# A nanobody against a DUF3558 domain-containing protein

Our target was a DUF3558 domain-containing protein from Actinokineospora pegani.

Target sequence: MGQGRRAIAAVAAAIALAGCSTTTPGTPTAEPGVTTGGTSSRSAPTTSETDDSNDLAALDPCGLMTPTARAELGISNSGTADELPSGKGCEWEAKPSGLDGHFLFGAVVYPKLSVDKVDSSEGKTETTIGGRRAVRSTGAAGSVYAVSLEVTPSSRVDVEFIGGGGRVPAEQMWSWVEKWANLVEPELP

Starting nanobody, numbered sequentially along the chain: QVQLVESGGGLVQAGGSLRLSCAASGATDILARMTWFRQAPGKEREFVAAVNLGTGKETYLPSVKGRFTISRDNAKNTVYLQMSSLKPEDTAVYYCGGAGPDGYPLFGGPDYWGQGTQVTVSS

Predicted complex (target, then binder):
């Protein structure tokens, strides 16, 4: 499949999207420093909590591999949890459809680490996932593809994908890690 | 500052075994994670295995799981990669990486790299 997704081209903007000054469908509108997506208090009636960091600290990263995510990513294993000094993680062995070789998906919950602290000497790019502020980055000499999803101004969740080993074009690695990010985003406060 | 020095590489026949060492020196108390990567000619560097220095949890690239074992000797500030059942496709320069406690990817993203040690597996 050579052309990526003609669907992109189907933006077909050809029809110029008549009614919209649509630049990109993902026109970011969130203001910096405003908590979006997670602002609705989950336990709205009786919240006395101070901030979203407490809610995220209780989040089990292995639970982010929901039944929908499992179906979309082809994951049948339960994953393996890990504790990090600044957060909690989970990893899953994966054989994504259409790829040969051995892959891992990962997720890390960082209750006290902002997306502004993403540190990659290999470059990083601001973006949005589901309207949520996010940062794309690579690490480990190009072997790790990551998307960092902002939860609050001081907290984030990272999703990761590895295993290409130079055999899988970067475009496909990004496609899979962004698919993973889009599956995780609705599960975050 | 942390320095990492790999050793133990060499030439081995397929099916053989080799143990790599990564000696850490300097401000090693800041390290939270040690990782092995490898890079075959013309390819990207690839995650191989990692150990969480706080919990002892080991993570492996699936293609080496069961054949490679990462371990550590805290008294020597040294991490090892025991490789067995080696295959020609395991031929690569193997790099040790070390990462501090904050904000690093689960699978890698080391702050510190060693110089690498060559492993060559002949068929």
């Amino acid at each position: 499949m050579g052309q990526g997704r003609r669907a992109i081209a189907a933006v077909a903007a050809a029809i110029a999207l008549a009614g919209c000054s649509t630049t990109t469908p993902g026109t970011p509108t969130a203001e910096p420093g405003v908590t979006t997506g997670g602002t609705s208090s989950r336990s709205a009636p009786t919240t006395s909590e101070t901030d979203d960091s407490n809610d995220l600290a209780a989040l089990d990263p292995c639970g982010l591999m929901t039944p929908t995510a499992r179906a979309e990513l082809g994951i049948s294993n339960s994953g393996t949890a890990d504790e990090l000094p600044s957060g909690k993680g989970c990893e899953w062995e994966a054989k994504p459809s259409g790829l040969d070789g051995h892959f891992l998906f990962g997720a890390v919950v960082y209750p006290k680490l902002s997306v502004d602290k993403v540190d990659s000497s290999e470059g990083k790019t601001e973006t949005t996932i589901g309207g949520r502020r996010a940062v794309r980055s690579t690490g480990a000499a190009g072997s790790v593809y990551a998307v960092s999803l902002e939860v609050t101004p001081s907290s984030r969740v990272d999703v990761e994908f590895i295993g290409g080993g130079g055999r899988v074009p970067a475009e496909q690695m990004w496609s899979w890690v962004e698919k993973w990010a889009n599956l995780v985003e609705p599960e975050l406060p | 500052q942390v320095q990492l020095v790999e050793s133990g590489g060499g030439l081995v026949q397929a099916g053989g075994s080799l143990r790599l060492s990564c000696a850490a020196s300097g401000a090693t108390d800041i390290l939270a994670r040690m990782t092995w990567f490898r890079q075959a000619p013309g390819k990207e560097r690839e995650f191989v295995a990692a150990v969480n220095l706080g919990t002892g949890k080991e993570t492996y690239l699936p293609s080496v799981k069961g054949r490679f074992t990462i371990s550590r000797d805290n008294a020597k500030n040294t991490v090892y990669l025991q490789m067995s059942s080696l295959k020609p496709e395991d031929t690569a320069v193997y790099y040790c990486g070390g990462a501090g406690p904050d904000g690093y990817p689960l699978f890698g993203g080391p702050d510190y790299w060693g110089q690498g040690t060559q492993v060559t597996v002949s068929s």

All the structures and binding outcomes here were predicted by computer, and none was measured in an experiment.

## CDR3 and CDR2 against the target's strands

We began with P101K+L106G, which was predicted to bind far worse than the starting design, our first reference. In the binder's CDR3, Pro101 had rested on the target's Pro85, and Leu106 on its Glu91, Gly106 and Val108. The variant could not be placed reliably. Losing leucine's nonpolar bulk was a plausible cause, but the two swaps came together.

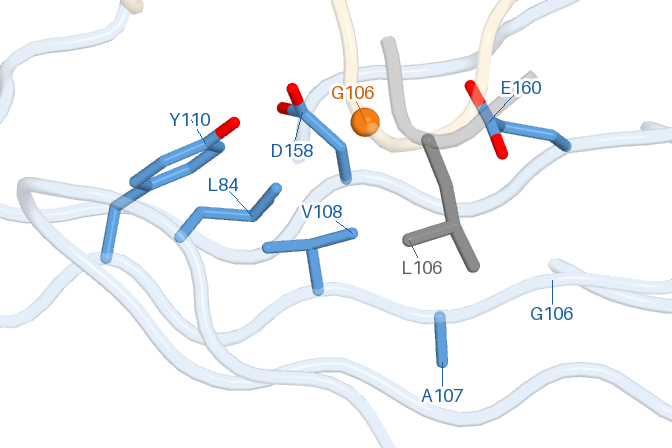
L106G near the target's Gly106, Val108 and Glu160, with the old side chain in gray, the new in orange and target residues in blue. Dashes in these pictures mark polar contacts in a single prediction; the text goes by what most predictions agree on, which may be fewer bonds.

In round two, K57H+F107L was computed to be unfavorable. In CDR2, histidine replaced Lys57's salt bridge to the target's Glu91 with a hydrogen bond. The binder's Phe107 had lain across the target's Glu91, Leu104, Phe105, Gly106, Glu160 and Ile162, a patch we will call the central site. The pose moved, and leucine landed instead on the target's Ser137, Thr138 and Ala146.

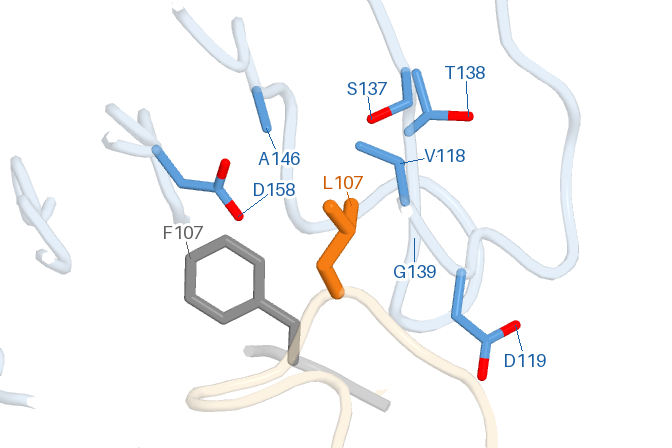
F107L near the target's Ser137, Thr138 and Ala146, with the old binder laid onto the new pose.

Next came G103S+F107Y, whose predicted effect was strongly negative. The binder's residue 103 lost its backbone hydrogen bond to the target's Ser86. Tyrosine hydrogen-bonded to the target's Glu91 but, elsewhere in the central site, packed only on Ile162. Its hydroxyl may have kept the ring from settling, although the serine could also have contributed.

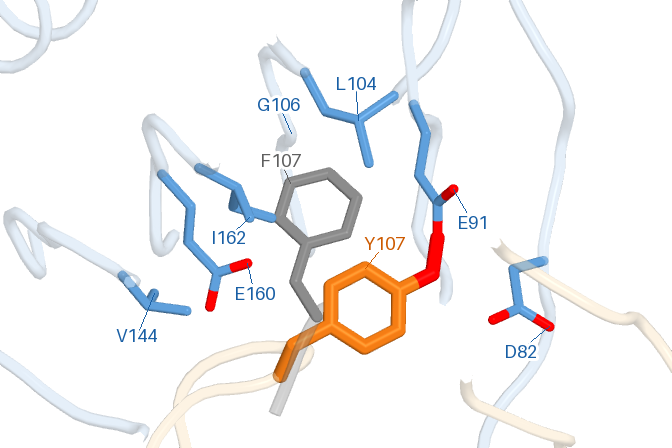
F107Y among the target's Glu91, Leu104, Glu160 and Ile162.

Y104Q+F107L, in round four, was predicted to be harmful. Glutamine kept the backbone hydrogen bond to the target's Tyr110 and added a bond to the backbone of its Asp119. Leucine stayed in the central site this time but covered less of it, and the binder's Lys57 lost its salt bridge. Both leucine variants thus hinted that this site preferred a broad, flat ring.

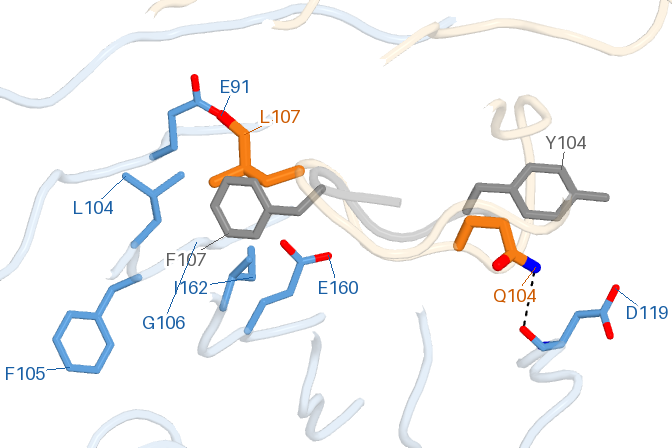
Y104Q+F107L with the target's Glu91, Leu104, Asp119 and Ile162.

Round five made a single swap, K57Y, and it was predicted to be severely damaging. The binder's lysine had run along the target's Thr80, Ala81 and Asp82 and paired with its Glu91. With tyrosine, no dependable pose emerged. We can infer that a flexible, positive side chain suited this acidic patch much better than a neutral ring. After these rounds, the starting design was still the reference.

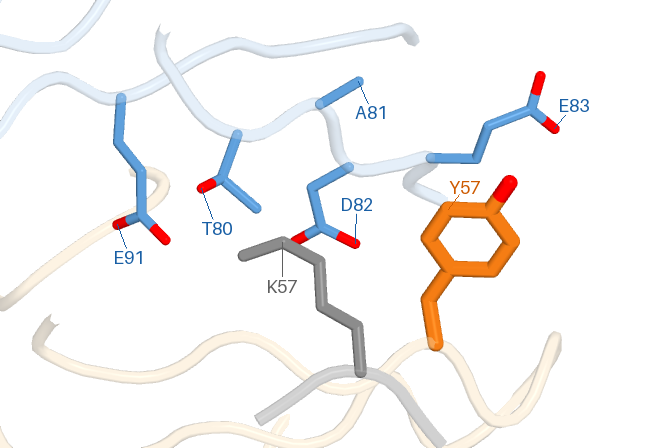
K57Y beside the target's Thr80, Ala81, Asp82 and Glu91.

## Near the target's Pro85 and Glu160

P101L+P105H, in round six, was predicted to be tolerated, with no real gain, so the reference stood. Leucine only grazed the target's Pro85 and gave up Pro101's backbone hydrogen bond to Ser86. Histidine hydrogen-bonded to the target's Glu160, which the old proline had hardly reached. The gain and loss may have offset each other.

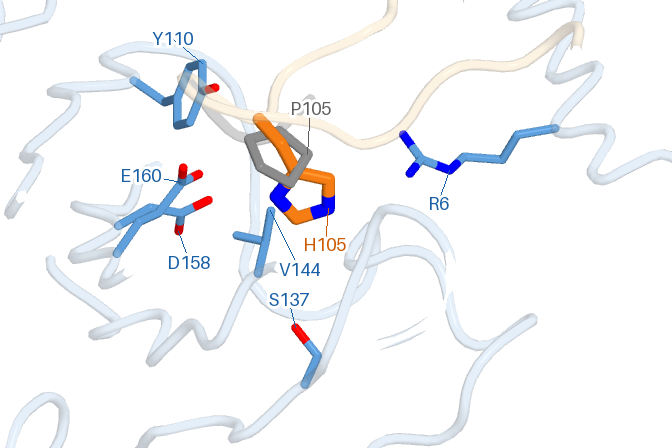
P105H near the target's Tyr110, Asp158 and Glu160.

Round seven brought Y104G+P105S, which was computed to be favorable and became the reference. Serine hydrogen-bonded to the target's Glu160, while glycine merely brushed its Leu84 and Tyr110. Backbone hydrogen bonds from the binder's residues 103, 104 and 107 disappeared, so the contacts alone did not explain the gain. Perhaps a more flexible loop settled more easily; neither swap was tested alone.

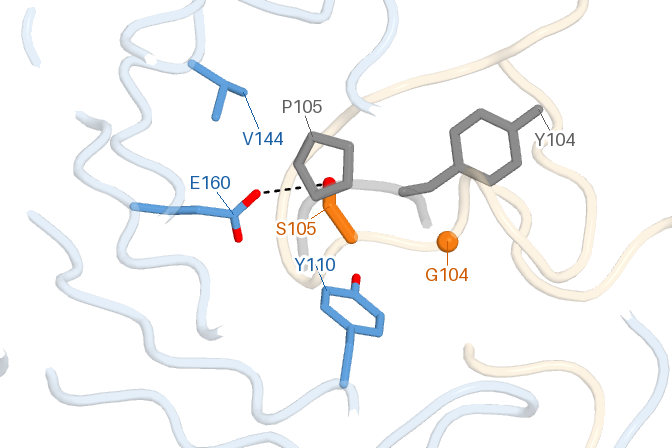
Y104G+P105S with the target's Tyr110, Val144 and Glu160.

In round eight, the CDR1 swap A32Y was predicted to be advantageous, and it too was carried forward. Like alanine, tyrosine lay against the target's Pro85, but an aromatic face offers a proline ring more surface, which probably helped. The binder's Thr55 also gained contact with the target's Glu83, and its Leu106 with the target's Leu84.

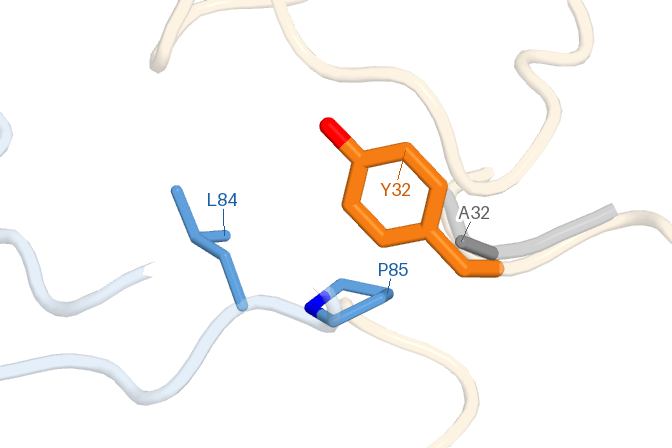
A32Y beside the target's Leu84 and Pro85.

## Around the target's Asp82 and Glu91

F107W, in round nine, was predicted to bind worse than this new reference. Tryptophan covered the same central site and added a hydrogen bond to the target's Glu91, but lacked the backbone bond to Glu160. The binder's Asn52 stopped packing on the target's Asp82, and its Leu106 left Leu84. In this loop, the larger ring seemed to unsettle other contacts.

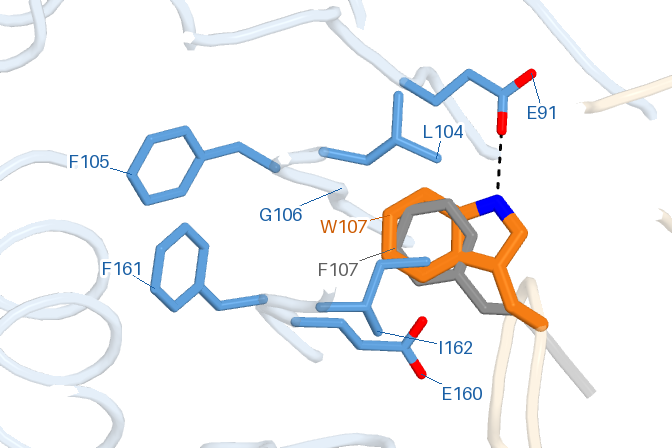
F107W against the target's Glu91, Leu104, Glu160 and Ile162.

For I30M+T55R, in round ten, the predicted effect was negative. The binder's residue 30 had no lasting contact in either form. In CDR2, arginine still touched the target's Glu83 but lost Thr55's hydrogen bond to Asp82, and several distant contacts fell away. Even beside acidic residues, a long positive side chain apparently could not stand in for a short, well-placed hydroxyl, though methionine's part remained unknown.

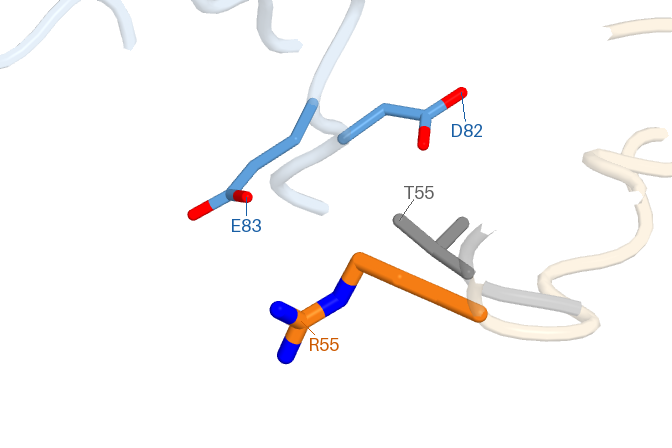
T55R beside the target's Asp82 and Glu83.

Round eleven, T59I+F107H, was computed to be highly unfavorable. Isoleucine, having no hydroxyl, lost the binder's Thr59 hydrogen bond to the target's Glu91. Histidine bonded to the target's Glu91 and Glu160 but covered less of the central site. The binder shifted, and its Lys57 salt bridge broke. New polar bonds evidently did not make up for these losses.

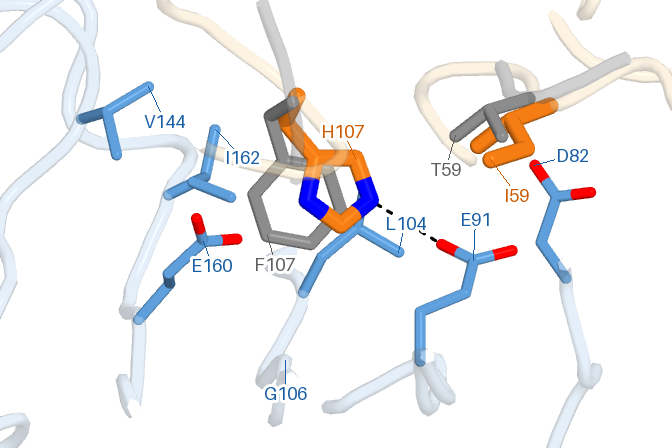
T59I+F107H with the target's Glu91, Leu104, Glu160 and Ile162.

## The edges of the CDR loops

D29V+G104W was predicted to be damaging in round twelve. The binder's residue 29 stayed clear of the target. Where glycine had only skimmed the surface, tryptophan pressed on the target's Leu84 and Pro85 and made a backbone hydrogen bond to its Tyr110. But the pose changed, and the binder's Asn52, Thr55 and Leu106 each lost packing, suggesting that the bulky ring displaced them.

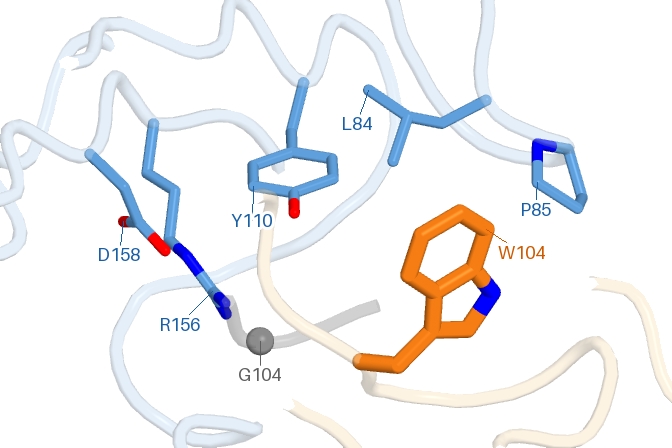
G104W near the target's Leu84, Pro85 and Tyr110.

In round thirteen, P101K+G104N was predicted to be harmless but no improvement, and was not kept. Lysine lay on the target's Pro85 as proline had. Asparagine touched the target's Leu113 and made a backbone hydrogen bond to its Tyr110. Since Lys101 was accommodated here, suspicion for round one fell more on L106G, although the surrounding loop had changed.

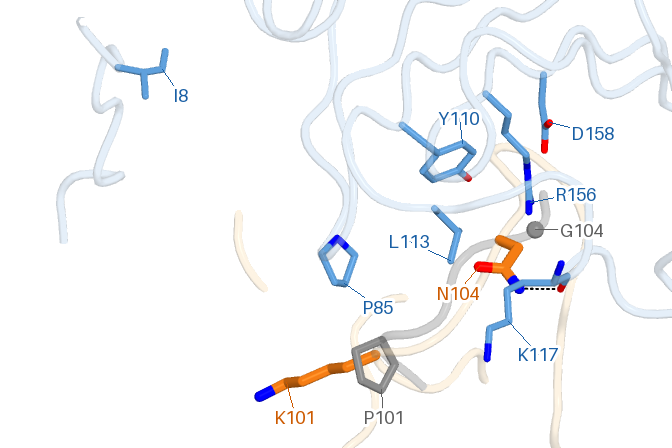
P101K+G104N with the target's Pro85, Tyr110 and Leu113.

A99L, in round fourteen, was predicted to be very harmful. Neither side chain at this CDR3 position made steady contact with the target, yet the binder's Asn52 lost its packing on the target's Asp82, and Thr55 its hydrogen bond there. The effect was presumably indirect, with leucine crowding the nanobody's own loops.

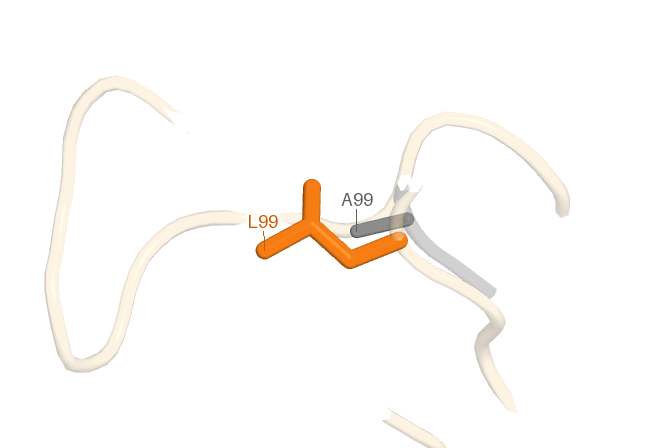
A99L, with no target residue close enough to be drawn.

## CDR3 beside the target's Glu160 and Ala140

Round fifteen combined N52H+S105Y and was predicted to bind much worse. The binder's Asn52 had hydrogen-bonded to the target's Asp82 and the backbone of Glu83, while its Ser105 had bonded to Glu160. With rings replacing both small polar groups, no trustworthy pose remained. Either could have been responsible, though histidine had fitted at position 105 earlier.

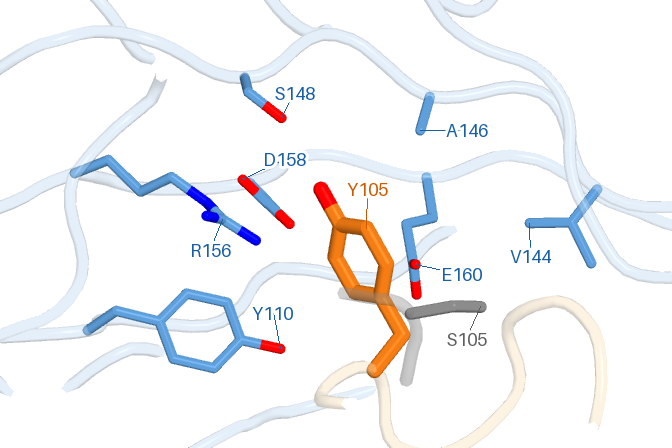
S105Y near the target's Tyr110, Asp158 and Glu160, with the variant laid onto the earlier design's pose.

The predicted effect of L106W, in round sixteen, was sharply negative. Leucine had sat on the target's Leu84, Gly106 and Val108. Tryptophan left Gly106 and spread toward the target's Asp82, Lys88 and Gly89. The pose moved, bringing like charges together: the binder's Lys43 approached the target's Arg167, and its Asp111 the target's Asp119. The ring was probably too large for this spot.

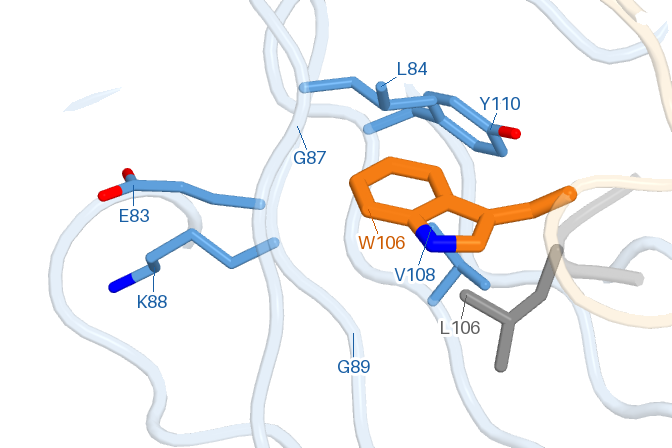
L106W among the target's Leu84, Lys88, Gly89 and Val108.

In round seventeen, F107W+P110V was predicted to be helpful and replaced the reference from round eight. Tryptophan covered the central site and bonded to the target's Glu91, now with the backbone bond to Glu160 as well. Valine, like proline, rested on the target's Ala140. The binder's Gly108 gained a backbone-to-backbone hydrogen bond with Ala140, and its Glu46 a salt bridge to the target's Arg167. Because F107W alone had lost against the same reference, valine made the difference, perhaps by freeing the backbone to accommodate the ring. Valine was never tried alone.

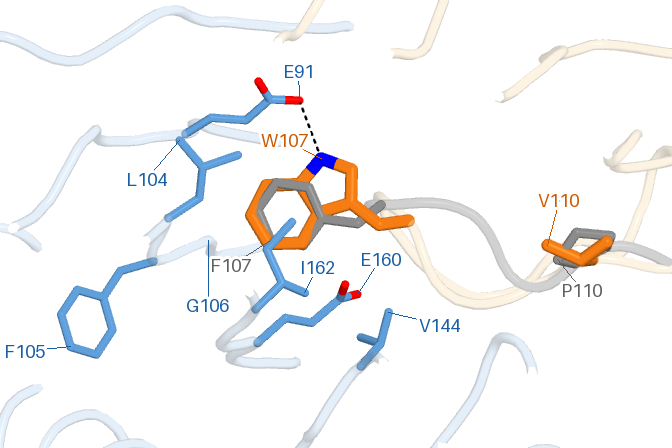
F107W+P110V with the target's Glu91, Leu104, Glu160 and Ile162.

## The whole interface

That design was the best overall. It carried A32Y+Y104G+P105S+F107W+P110V and was predicted, with a confidently modelled interface, to bind far better than the start.

Final sequence: QVQLVESGGGLVQAGGSLRLSCAASGATDILYRMTWFRQAPGKEREFVAAVNLGTGKETYLPSVKGRFTISRDNAKNTVYLQMSSLKPEDTAVYYCGGAGPDGGSLWGGVDYWGQGTQVTVSS

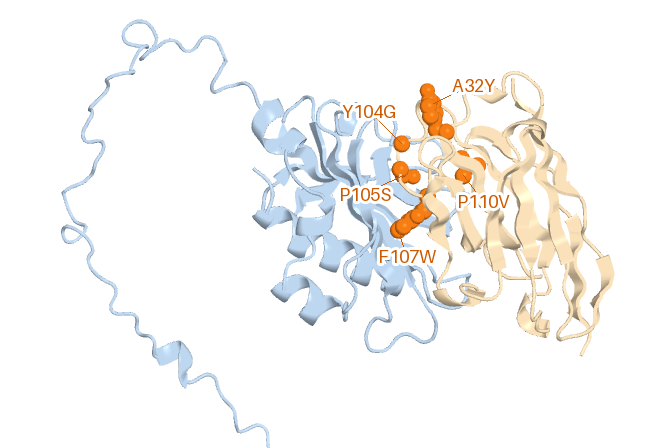
The final complex, with the target in pale blue, the binder in pale orange and side chains that differ from the start as orange spheres.

So what did this target want? The predictions favored a broad aromatic side chain at binder position 107 over the central site: phenylalanine, or tryptophan when accompanied by Val110. Beside it, they favored a medium-sized nonpolar Leu106, and in CDR1, Tyr32 against the target's Pro85.

On the acidic patch around the target's Asp82 and Glu91, they favored keeping the binder's positive Lys57 and its small hydrogen-bonding Asn52, Thr55 and Thr59. Framework residues, never varied, supported the modelled interface, including Phe37 and Trp113 on the target's Ala140, Phe47 on its Ile162, and the salt bridges of Glu46 and Lys65.

Within CDR3, the predictions favored the small Gly104 and Ser105 as a pair and allowed some variety at 101. They argued against extra bulk at 99, tryptophan at 106 and probably 104, tyrosine at 57, and trading the aromatic coverage at 107 for a smaller side chain or an extra hydrogen bond.